# Nanobody mutations along a strand of a bacterial OB-fold protein

A lysine on an exposed β-strand was the most distinctive residue of this site, offering a binder a positive charge, a long aliphatic stem and a backbone open to hydrogen bonding. It belonged to the target, a bacterial OB-fold nucleic acid binding domain-containing protein.

Target sequence: MALAACVILWTIPAIAHHSFAAEFDANKPVTMKGFVTKVEWTNPHVWFYINVKNQDGTTSNWGFEMGPPHGLQARGWKRETMKLGDEVIVAGTLAKNGSNRGNARTVTMASTGQKLGAGSSEAETP

Starting nanobody (VHH): EVQLVESGGGLVQPGRSLTLSCAASGFTISSKAMGWYRQAPGKQRELVAAILDSVTNYADSVKGRFTISRDNAKNSIYLQMNSLRPEDTALYYCALGKGNIIRITERQFDYWGQGTQVTVSS

Modelled complex:
């Protein structure tokens, strides 16, 4: 009388680790200006979000991936460089899936004109 | 009424330079997304350069040779074209967008000038 405990292995679907370079289309460059609504200063990539005026006068919220904190700090970023409510101009590439997301290559502070490199680090070193 | 008037086109030899101007009226160009497009015969119109505030963007084919600039006092944008090549031959248009998004590979500008011809040949 040996009852092997049936361990029901619920395969939790692994959240697929996306290469962020594979998610963004280098052939769809974009530039947009908006006001920062959120900054997620975390590994492996910093994300920030901006409200942007569309052609029809409505507003969209856009999310941009940047490089990791250590790579950004090597380029002159600090956690406090971009604050909620700051107006920024973002140059980068659009997501392949048509969402309101992109990969930021540079961020320019509209108030000062300061331009900082933001690019995801897979082709770049600090 | 919104008007964009391009000027400065002409016939030039390869390797030479040319400056295009776009004078705007009916609105103030500061803080607007503006750009230069070109269309060669039989080709689709392509974005050459765009400006939004202090941030500029260029098509890969012109990077390092062309410079877009803005003069708010003259309500004008410019395209400085250096090291011109025969493949730069096209009708060049000034364009204005109403929103704060520039997609280099898509047409999204609302107003266009009539264009100025640039011809680069020996």
């Amino acid at each position: 009388m040996a009852l092997a405990a049936c361990v029901i292995l619920w395969t939790i679907p692994a959240i697929a680790h996306h290469s962020f370079a594979a998610e963004f289309d280098a052939n769809k460059p974009v530039t947009m200006k908006g006001f920062v609504t959120k900054v997620e200063w975390t590994n492996p990539h910093v994300w920030f979000y901006i409200n942007v005026k569309n052609q029809d006068g409505t507003t969209s919220n856009w999310g941009f991936e940047m490089g990791p904190p250590h790579g950004l700090q090597a380029r002159g970023w600090k956690r406090e460089t971009m604050k909620l409510g700051d107006e920024v101009i973002v140059a980068g590439t659009l997501a392949k899936n048509g969402s309101n997301r992109g990969n930021a290559r540079t961020v320019t502070m509209a108030s000062t004109g300061q331009k900082l490199g933001a690019g995801s680090s897979e082709a770049e070193t600090p | 009424e919104v008007q964009l008037v391009e000027s400065g086109g002409g016939l030039v030899q390869p390797g030479r330079s040319l400056t295009l101007s776009c004078a705007a009226s009916g609105f103030t160009i500061s803080s607007k997304a503006m750009g230069w497009y070109r269309q060669a015969p039989g080709k689709q119109r392509e974005l050459v350069a765009a400006i939004l505030d202090s941030v500029t963007n260029y098509a890969d084919s012109v990077k390092g040779r062309f410079t877009i600039s803005r003069d708010n006092a003259k309500n004008s944008i410019y395209l400085q074209m250096n090291s011109l090549r025969p493949e730069d031959t096209a009708l060049y248009y000034c364009a204005l967008g109403k929103g704060n998004i520039i997609r280099i590979t898509e047409r999204q500008f609302d107003y266009w000038g009539q264009g100025t011809q640039v011809t680069v040949s020996s």

Residues are numbered sequentially along each chain, not by an antibody scheme. Every structure and every effect on binding described here came from computation, and none was measured.

The lysine was target Lys33. In the starting model, the binder's CDR3 ran alongside its strand, with Asn100, Ile102 and Ile104 pairing backbone to backbone with target Lys33, Thr31 and Pro29. CDR2 covered target Thr31 to Lys33 and nearby Ile89, while the ends of CDR3 met the target loop residue Gln55. Each trial was made from, and compared with, the best design up to that point, called the parent sequence.

## Trial 1: Asp53→Asn and Ile104→Leu

With Asp53→Asn in CDR2 and Ile104→Leu in CDR3, computed binding went up. Binder Asp53 had formed a salt bridge with target Lys33 but also sat near the negative charge of target Glu87. Asn53 hydrogen-bonded to the lysine and still rested on target Ile89, plausibly keeping a polar partnership without the repulsion.

Binder Leu104 stayed against target Pro29 but lost the backbone hydrogen bond to it. Elsewhere, binder Ser31 gained a backbone hydrogen bond to target Lys33, and binder Gln108 lost its bond to target Gln55. This trial alone could not divide the credit, and both mutations were carried forward.

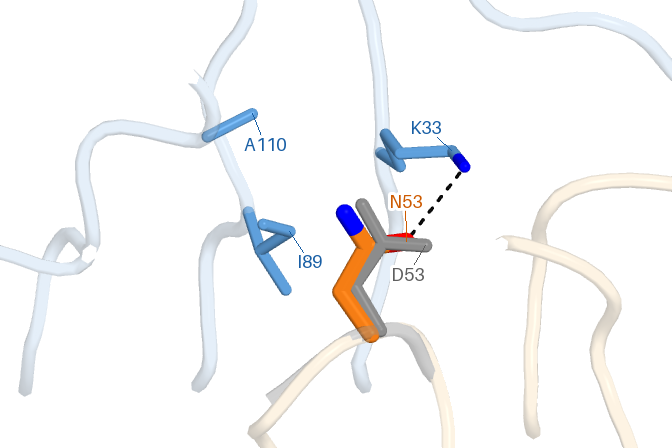
Asp53→Asn beside target Lys33, Ile89 and Ala110, with the old side chain gray, the new one orange and target residues blue. These views use one predicted model apiece and draw its polar contacts as dashes; the description keeps to bonds found in a majority of the models.

## Trial 2: Asn100→Glu

Asn100→Glu in CDR3 ranked lower than the parent sequence. Glutamate preserved the backbone pairing with target Lys33 and Lys53, and added a salt bridge to the former and packing against the latter. Binder Arg103 also reached target Trp62. These apparent gains did not explain the result, although the cost of partly removing a carboxylate from water may have outweighed them. Asn100 stayed.

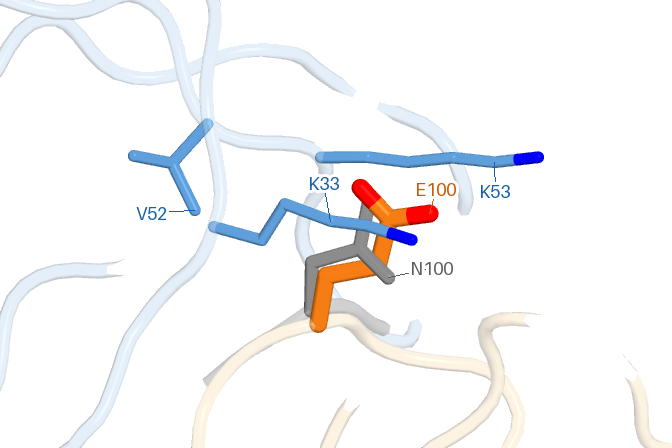
Asn100→Glu with target Lys33, Val52 and Lys53.

## Trial 3: Lys98→Thr

Computed binding went down with Lys98→Thr, near the start of CDR3. Binder Lys98 had made a backbone hydrogen bond to target Lys53, whereas threonine lacked it and only grazed target Gln55. A short, β-branched residue may have shifted the backbone away from its partner. Lysine was retained.

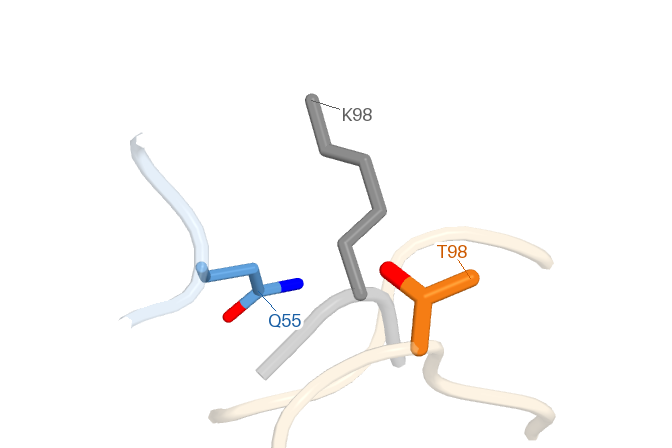
Lys98→Thr near target Gln55.

## Trial 4: Leu104→Ile

The reversion Leu104→Ile left the ranking essentially unchanged. Leucine had packed against target Pro29, while isoleucine made only glancing contact with target Asn27 and Pro29. This end of the interface seemed to accept either isomer, which suggested that Asp53→Asn had supplied most of the gain in trial 1. The parent sequence kept Leu104.

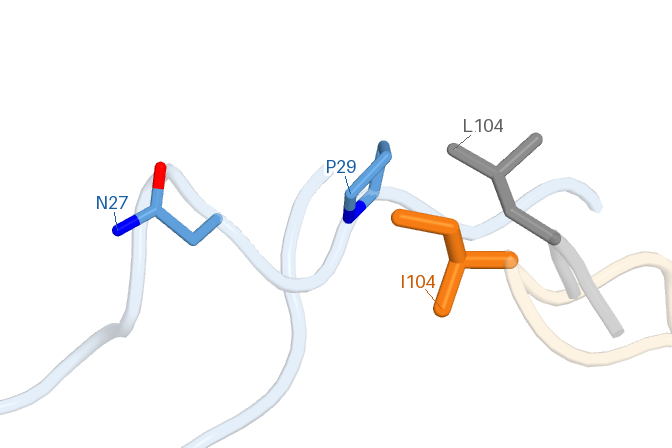
Leu104→Ile beside target Asn27 and Pro29.

## Trial 5: Leu52→Gly and Ile102→Ser

The combination of Leu52→Gly in CDR2 and Ile102→Ser in CDR3 ranked far lower. In the parent sequence, Leu52 lay against target Met32 and Lys33, and Ile102 paired with the backbone of target Thr31. The variant could not be placed reliably on the target, so its contacts were unknown. Lost hydrophobic cover or a loosened CDR3 strand could each have contributed, and neither mutation was kept.

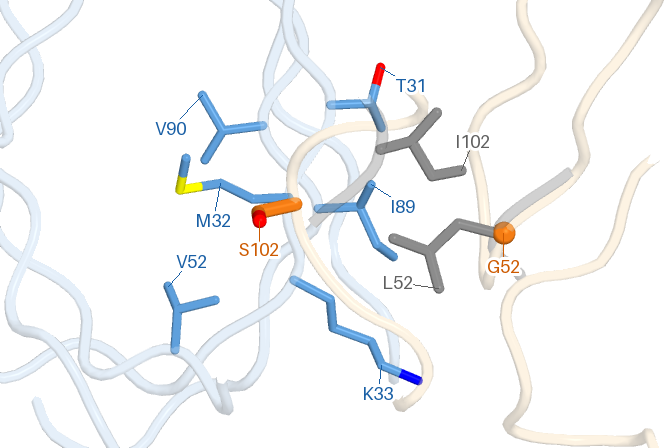
Leu52→Gly and Ile102→Ser laid onto the parent sequence's pose, with target residues including Thr31, Met32, Lys33 and Ile89.

## Trial 6: Ile102→Gly

Ile102→Gly alone was expected to give a much weaker binder. The model no longer settled on a dependable complex, even though the contact between binder Ile102 and target Thr31 had been through the backbone, which glycine also has. A likely reason was that isoleucine favors an extended strand, while flexible glycine makes that shape costlier to hold. Ile102 remained.

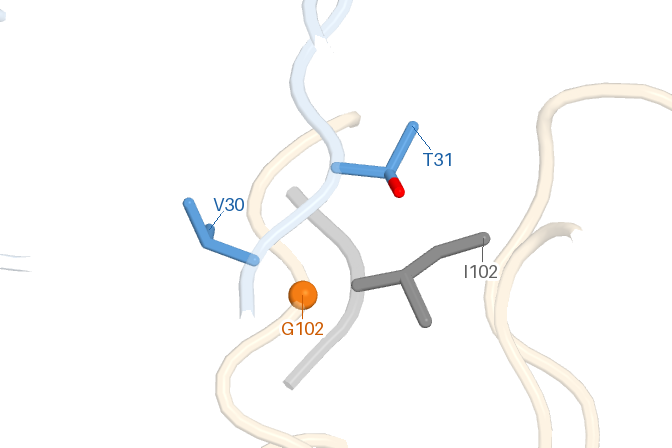
Ile102→Gly with target Val30 and Thr31.

## Trial 7: Asn57→Val

Asn57→Val in CDR2 ranked higher. Asparagine had hydrogen-bonded to target Thr31, whereas valine only brushed that residue, and binder Val55 lost its packing there too. The contacts therefore did not account for the improvement. An exposed hydrogen bond is often worth little because water competes for it, and a small nonpolar group may have suited the threonine's methyl. Val57 entered the parent sequence.

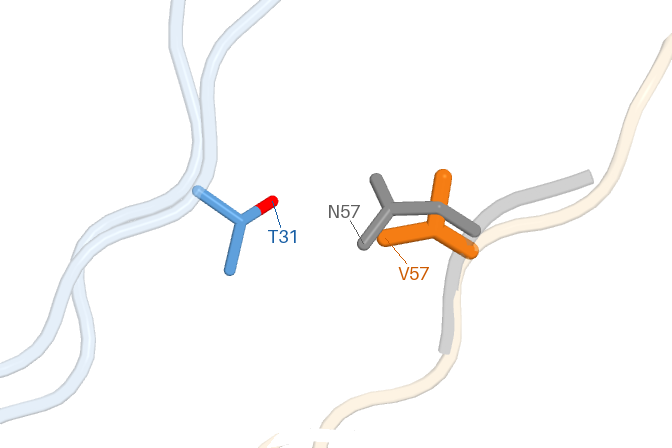
Asn57→Val next to target Thr31.

## Trial 8: Val57→Thr and Asp110→Ile

When Val57→Thr in CDR2 was paired with Asp110→Ile in CDR3, computed binding went down. Threonine touched target Thr31 as lightly as valine had. The visible loss was at binder position 110, where aspartate had both hydrogen-bonded to and packed against target Gln55. Isoleucine, whose side chain cannot bond to an amide, scarcely reached it, although binder Lys98 now leaned on that glutamine. The lost hydrogen bond was a plausible cause, but the mutations were not tested separately. Both were dropped.

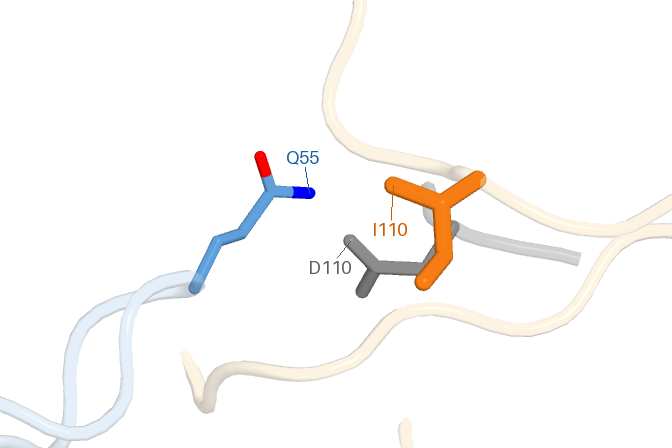
Asp110→Ile beside target Gln55.

## Trial 9: Ile102→Ser and Gln108→Met

Together, the CDR3 mutations Ile102→Ser and Gln108→Met sent computed binding sharply down. Binder Ile102 had been paired with target Thr31, while Gln108 had only skimmed target Gln55. No trustworthy arrangement emerged for the variant. Trial 6 made position 102 the likelier source of trouble, though methionine could not be cleared, and the parent sequence stood.

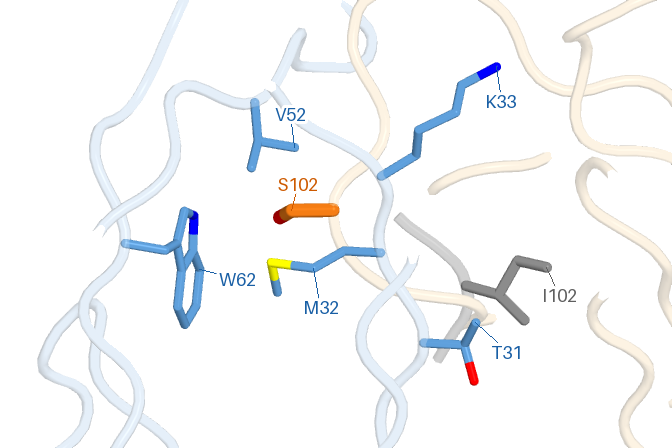
Ile102→Ser laid onto the parent sequence's pose, with target Thr31, Met32, Lys33, Val52 and Trp62.

## Trial 10: Asn53→Asp and Ile102→Gly

A variant carrying Asn53→Asp and Ile102→Gly ranked far lower and was discarded. Binder Asn53 had hydrogen-bonded to target Lys33 and packed against it and Ile89, while Ile102 had paired with target Thr31. The new complex was too uncertain to show whether aspartate recovered its salt bridge. Glycine at 102 had already caused a similar collapse alone, so little could be learned about position 53.

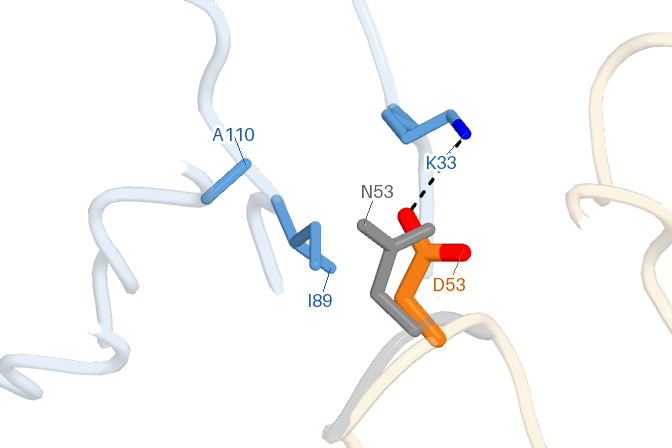
Asn53→Asp with target Lys33, Ile89 and Ala110.

## Trial 11: Ile102→Gly alongside Val57

Ile102→Gly, now made alone in the parent sequence containing Val57, again drove computed binding far down. Where the binder's backbone had paired with target Thr31, no reliable binding geometry remained. The improvement in CDR2 evidently could not compensate for glycine in the middle of the CDR3 strand, and isoleucine was kept.

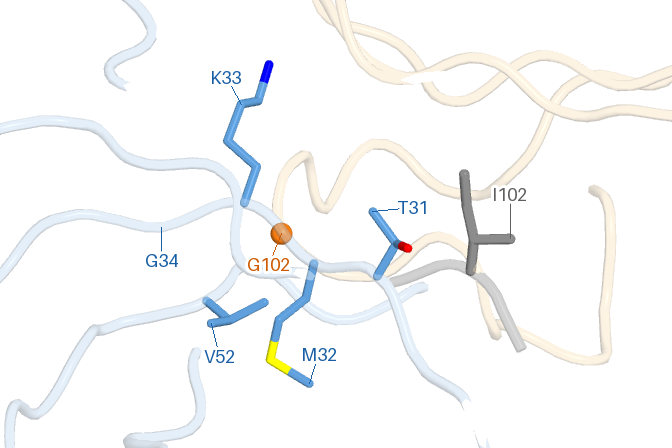
Ile102→Gly laid onto the parent sequence's pose, beside target Thr31 to Gly34 and Val52.

## Trial 12: Gly99→Arg and Ile101→Tyr

With Gly99→Arg and Ile101→Tyr in CDR3, the nanobody was expected to be a far weaker binder. Binder Gly99 had lain lightly against target Lys53, Asn54 and Gln55, and Ile101 had nestled against hydrophobic target Met32 and Val52. Both replacements added considerable bulk, so crowding was a reasonable guess, but the variant's placement was too doubtful to locate any clash. Neither was adopted.

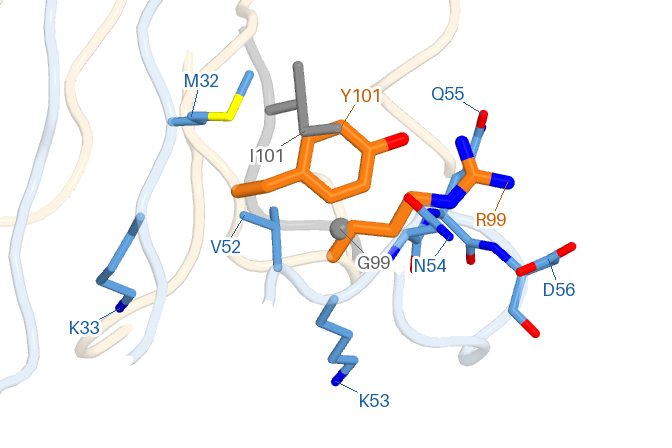
Gly99→Arg and Ile101→Tyr laid onto the parent sequence's pose, with target Met32, Lys33 and Val52 to Asp56.

## Trial 13: Gly99→Glu

Gly99→Glu on its own ranked far lower. The glutamate packed against target Asn54, and the neighboring contacts rearranged. Binder Lys98 gained backbone pairing with target Gln55, while binder Asn100 exchanged its backbone pairing with target Lys53 for a different hydrogen bond to that residue's backbone. Binder Asp110 lost both its hydrogen bond and its packing with target Gln55. A side chain at 99 apparently disturbed the way CDR3 sat against this loop, so glycine stayed.

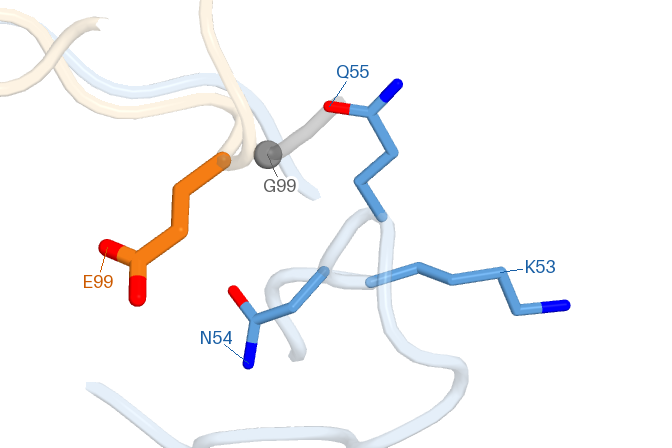
Gly99→Glu beside target Lys53, Asn54 and Gln55.

## Trial 14: Ile102→Val

Computed binding went down with Ile102→Val, though less steeply than with glycine. The backbone pairing with target Thr31 survived, so the contacts did not explain the decline. Valine's β-branch may have preserved the strand, while isoleucine's extra carbon perhaps gave the loop additional support. The parent sequence kept Ile102.

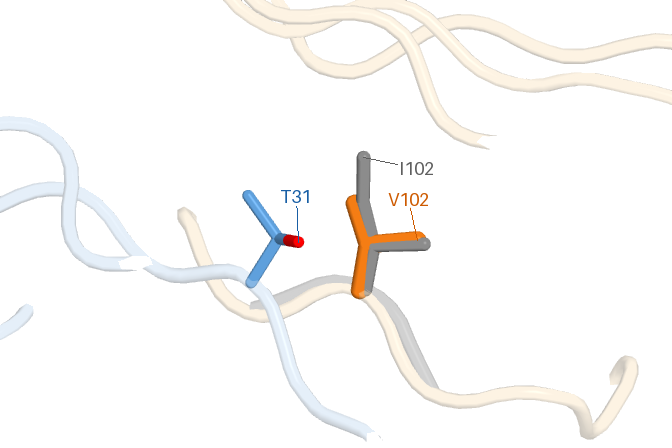
Ile102→Val next to target Thr31.

## Trial 15: Gly99→Gln and Ile101→Gly

The pair Gly99→Gln and Ile101→Gly ranked far below the parent sequence. It added a side chain where glycine had skirted target Lys53 to Gln55, and removed the one that had covered target Met32 and Val52. The prediction yielded no credible complex. Crowding at 99, lost packing at 101 or both could have been responsible, and both mutations were set aside.

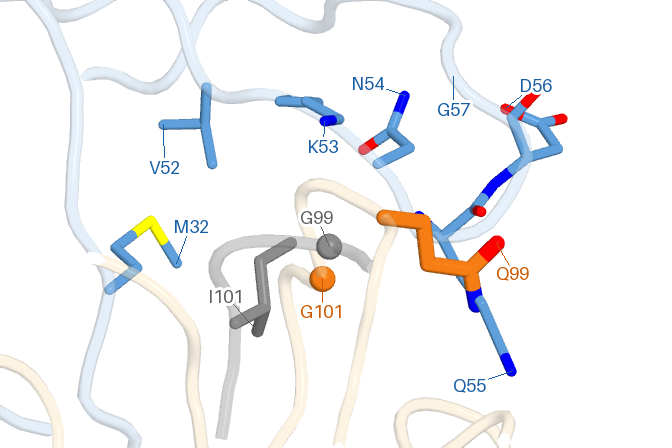
Gly99→Gln and Ile101→Gly laid onto the parent sequence's pose, with target Met32 and Val52 to Gly57.

## Trial 16: Gln108→Asp

Gln108→Asp in CDR3 was expected to make a stronger binder. Glutamine had made only marginal contact with target Gln55, whereas Asp108 formed a backbone hydrogen bond to it. Binder Arg103 also gained packing against target Val30. Because the new bond came from the backbone, aspartate probably acted indirectly, perhaps by favoring a turn that presented the main chain to the target's amide. The mutation was kept.

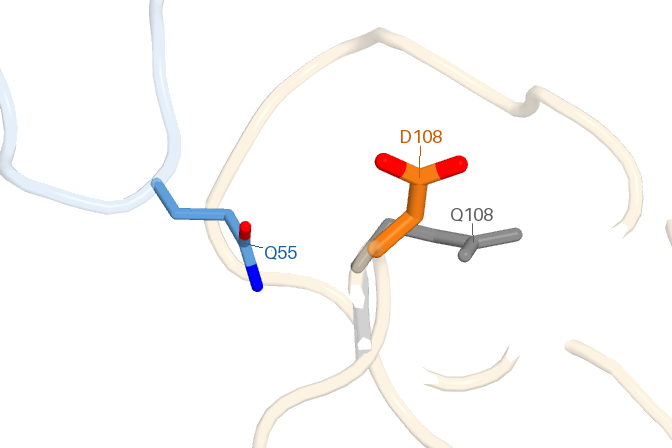
Gln108→Asp beside target Gln55.

## The design with Asp53→Asn, Asn57→Val, Ile104→Leu and Gln108→Asp

The design from trial 16 was the best overall and ranked far higher than the starting nanobody.

Final sequence: EVQLVESGGGLVQPGRSLTLSCAASGFTISSKAMGWYRQAPGKQRELVAAILNSVTVYADSVKGRFTISRDNAKNSIYLQMNSLRPEDTALYYCALGKGNIIRLTERDFDYWGQGTQVTVSS

Its interface was predicted with confidence. Binder Asn100 and Ile102 paired with the target backbone, Ile101 lay against target Met32, Val52 and Trp62, and Arg103 rested on target Val30 and Leu94. In CDR2, Val55 covered target Ile89 and Thr108, and Val57 now packed against target Thr31. Binder Arg107, Asp108 and Asp110 all hydrogen-bonded to target Gln55. One possible liability, the closeness of binder Lys32 to the like charge of target Lys53, went untested.

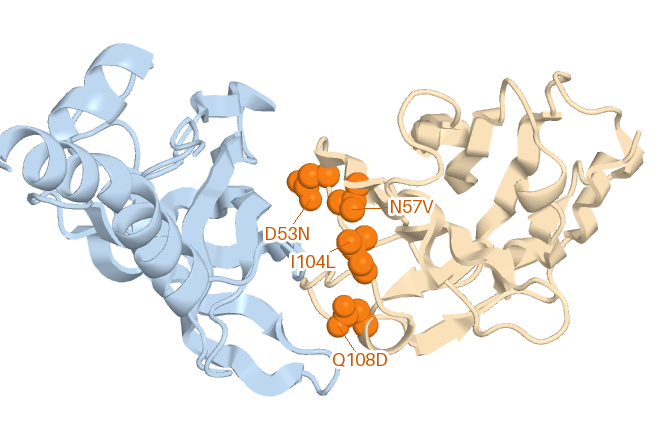
The whole final complex, with the target pale blue, the binder pale orange and side chains that differ from the start as orange spheres.

## What this target wants from a binder

The predictions favored an extended CDR3 whose positions 100 to 102 paired with the backbone of target Thr31, Lys33 and Lys53. Isoleucine was preferred at binder position 102, where valine ranked lower and every variant with glycine or serine ranked far lower. Glycine suited 99, neutral asparagine beat glutamate at 100, and lysine beat threonine at 98. Binder Ile101 and Leu52 supplied aliphatic packing around target Met32, though neither was mutated alone. Position 104 accepted leucine or isoleucine.

Around that strand, the predictions favored a neutral hydrogen-bonding residue at binder position 53, near target Lys33 and Glu87, and a small nonpolar one at 57. Aspartates at 108 and 110 went with the best-ranked arrangement around target Gln55. The computed results argued against making the CDR3 strand more flexible, adding bulk at 99, or introducing an acid merely to form a salt bridge with target Lys33.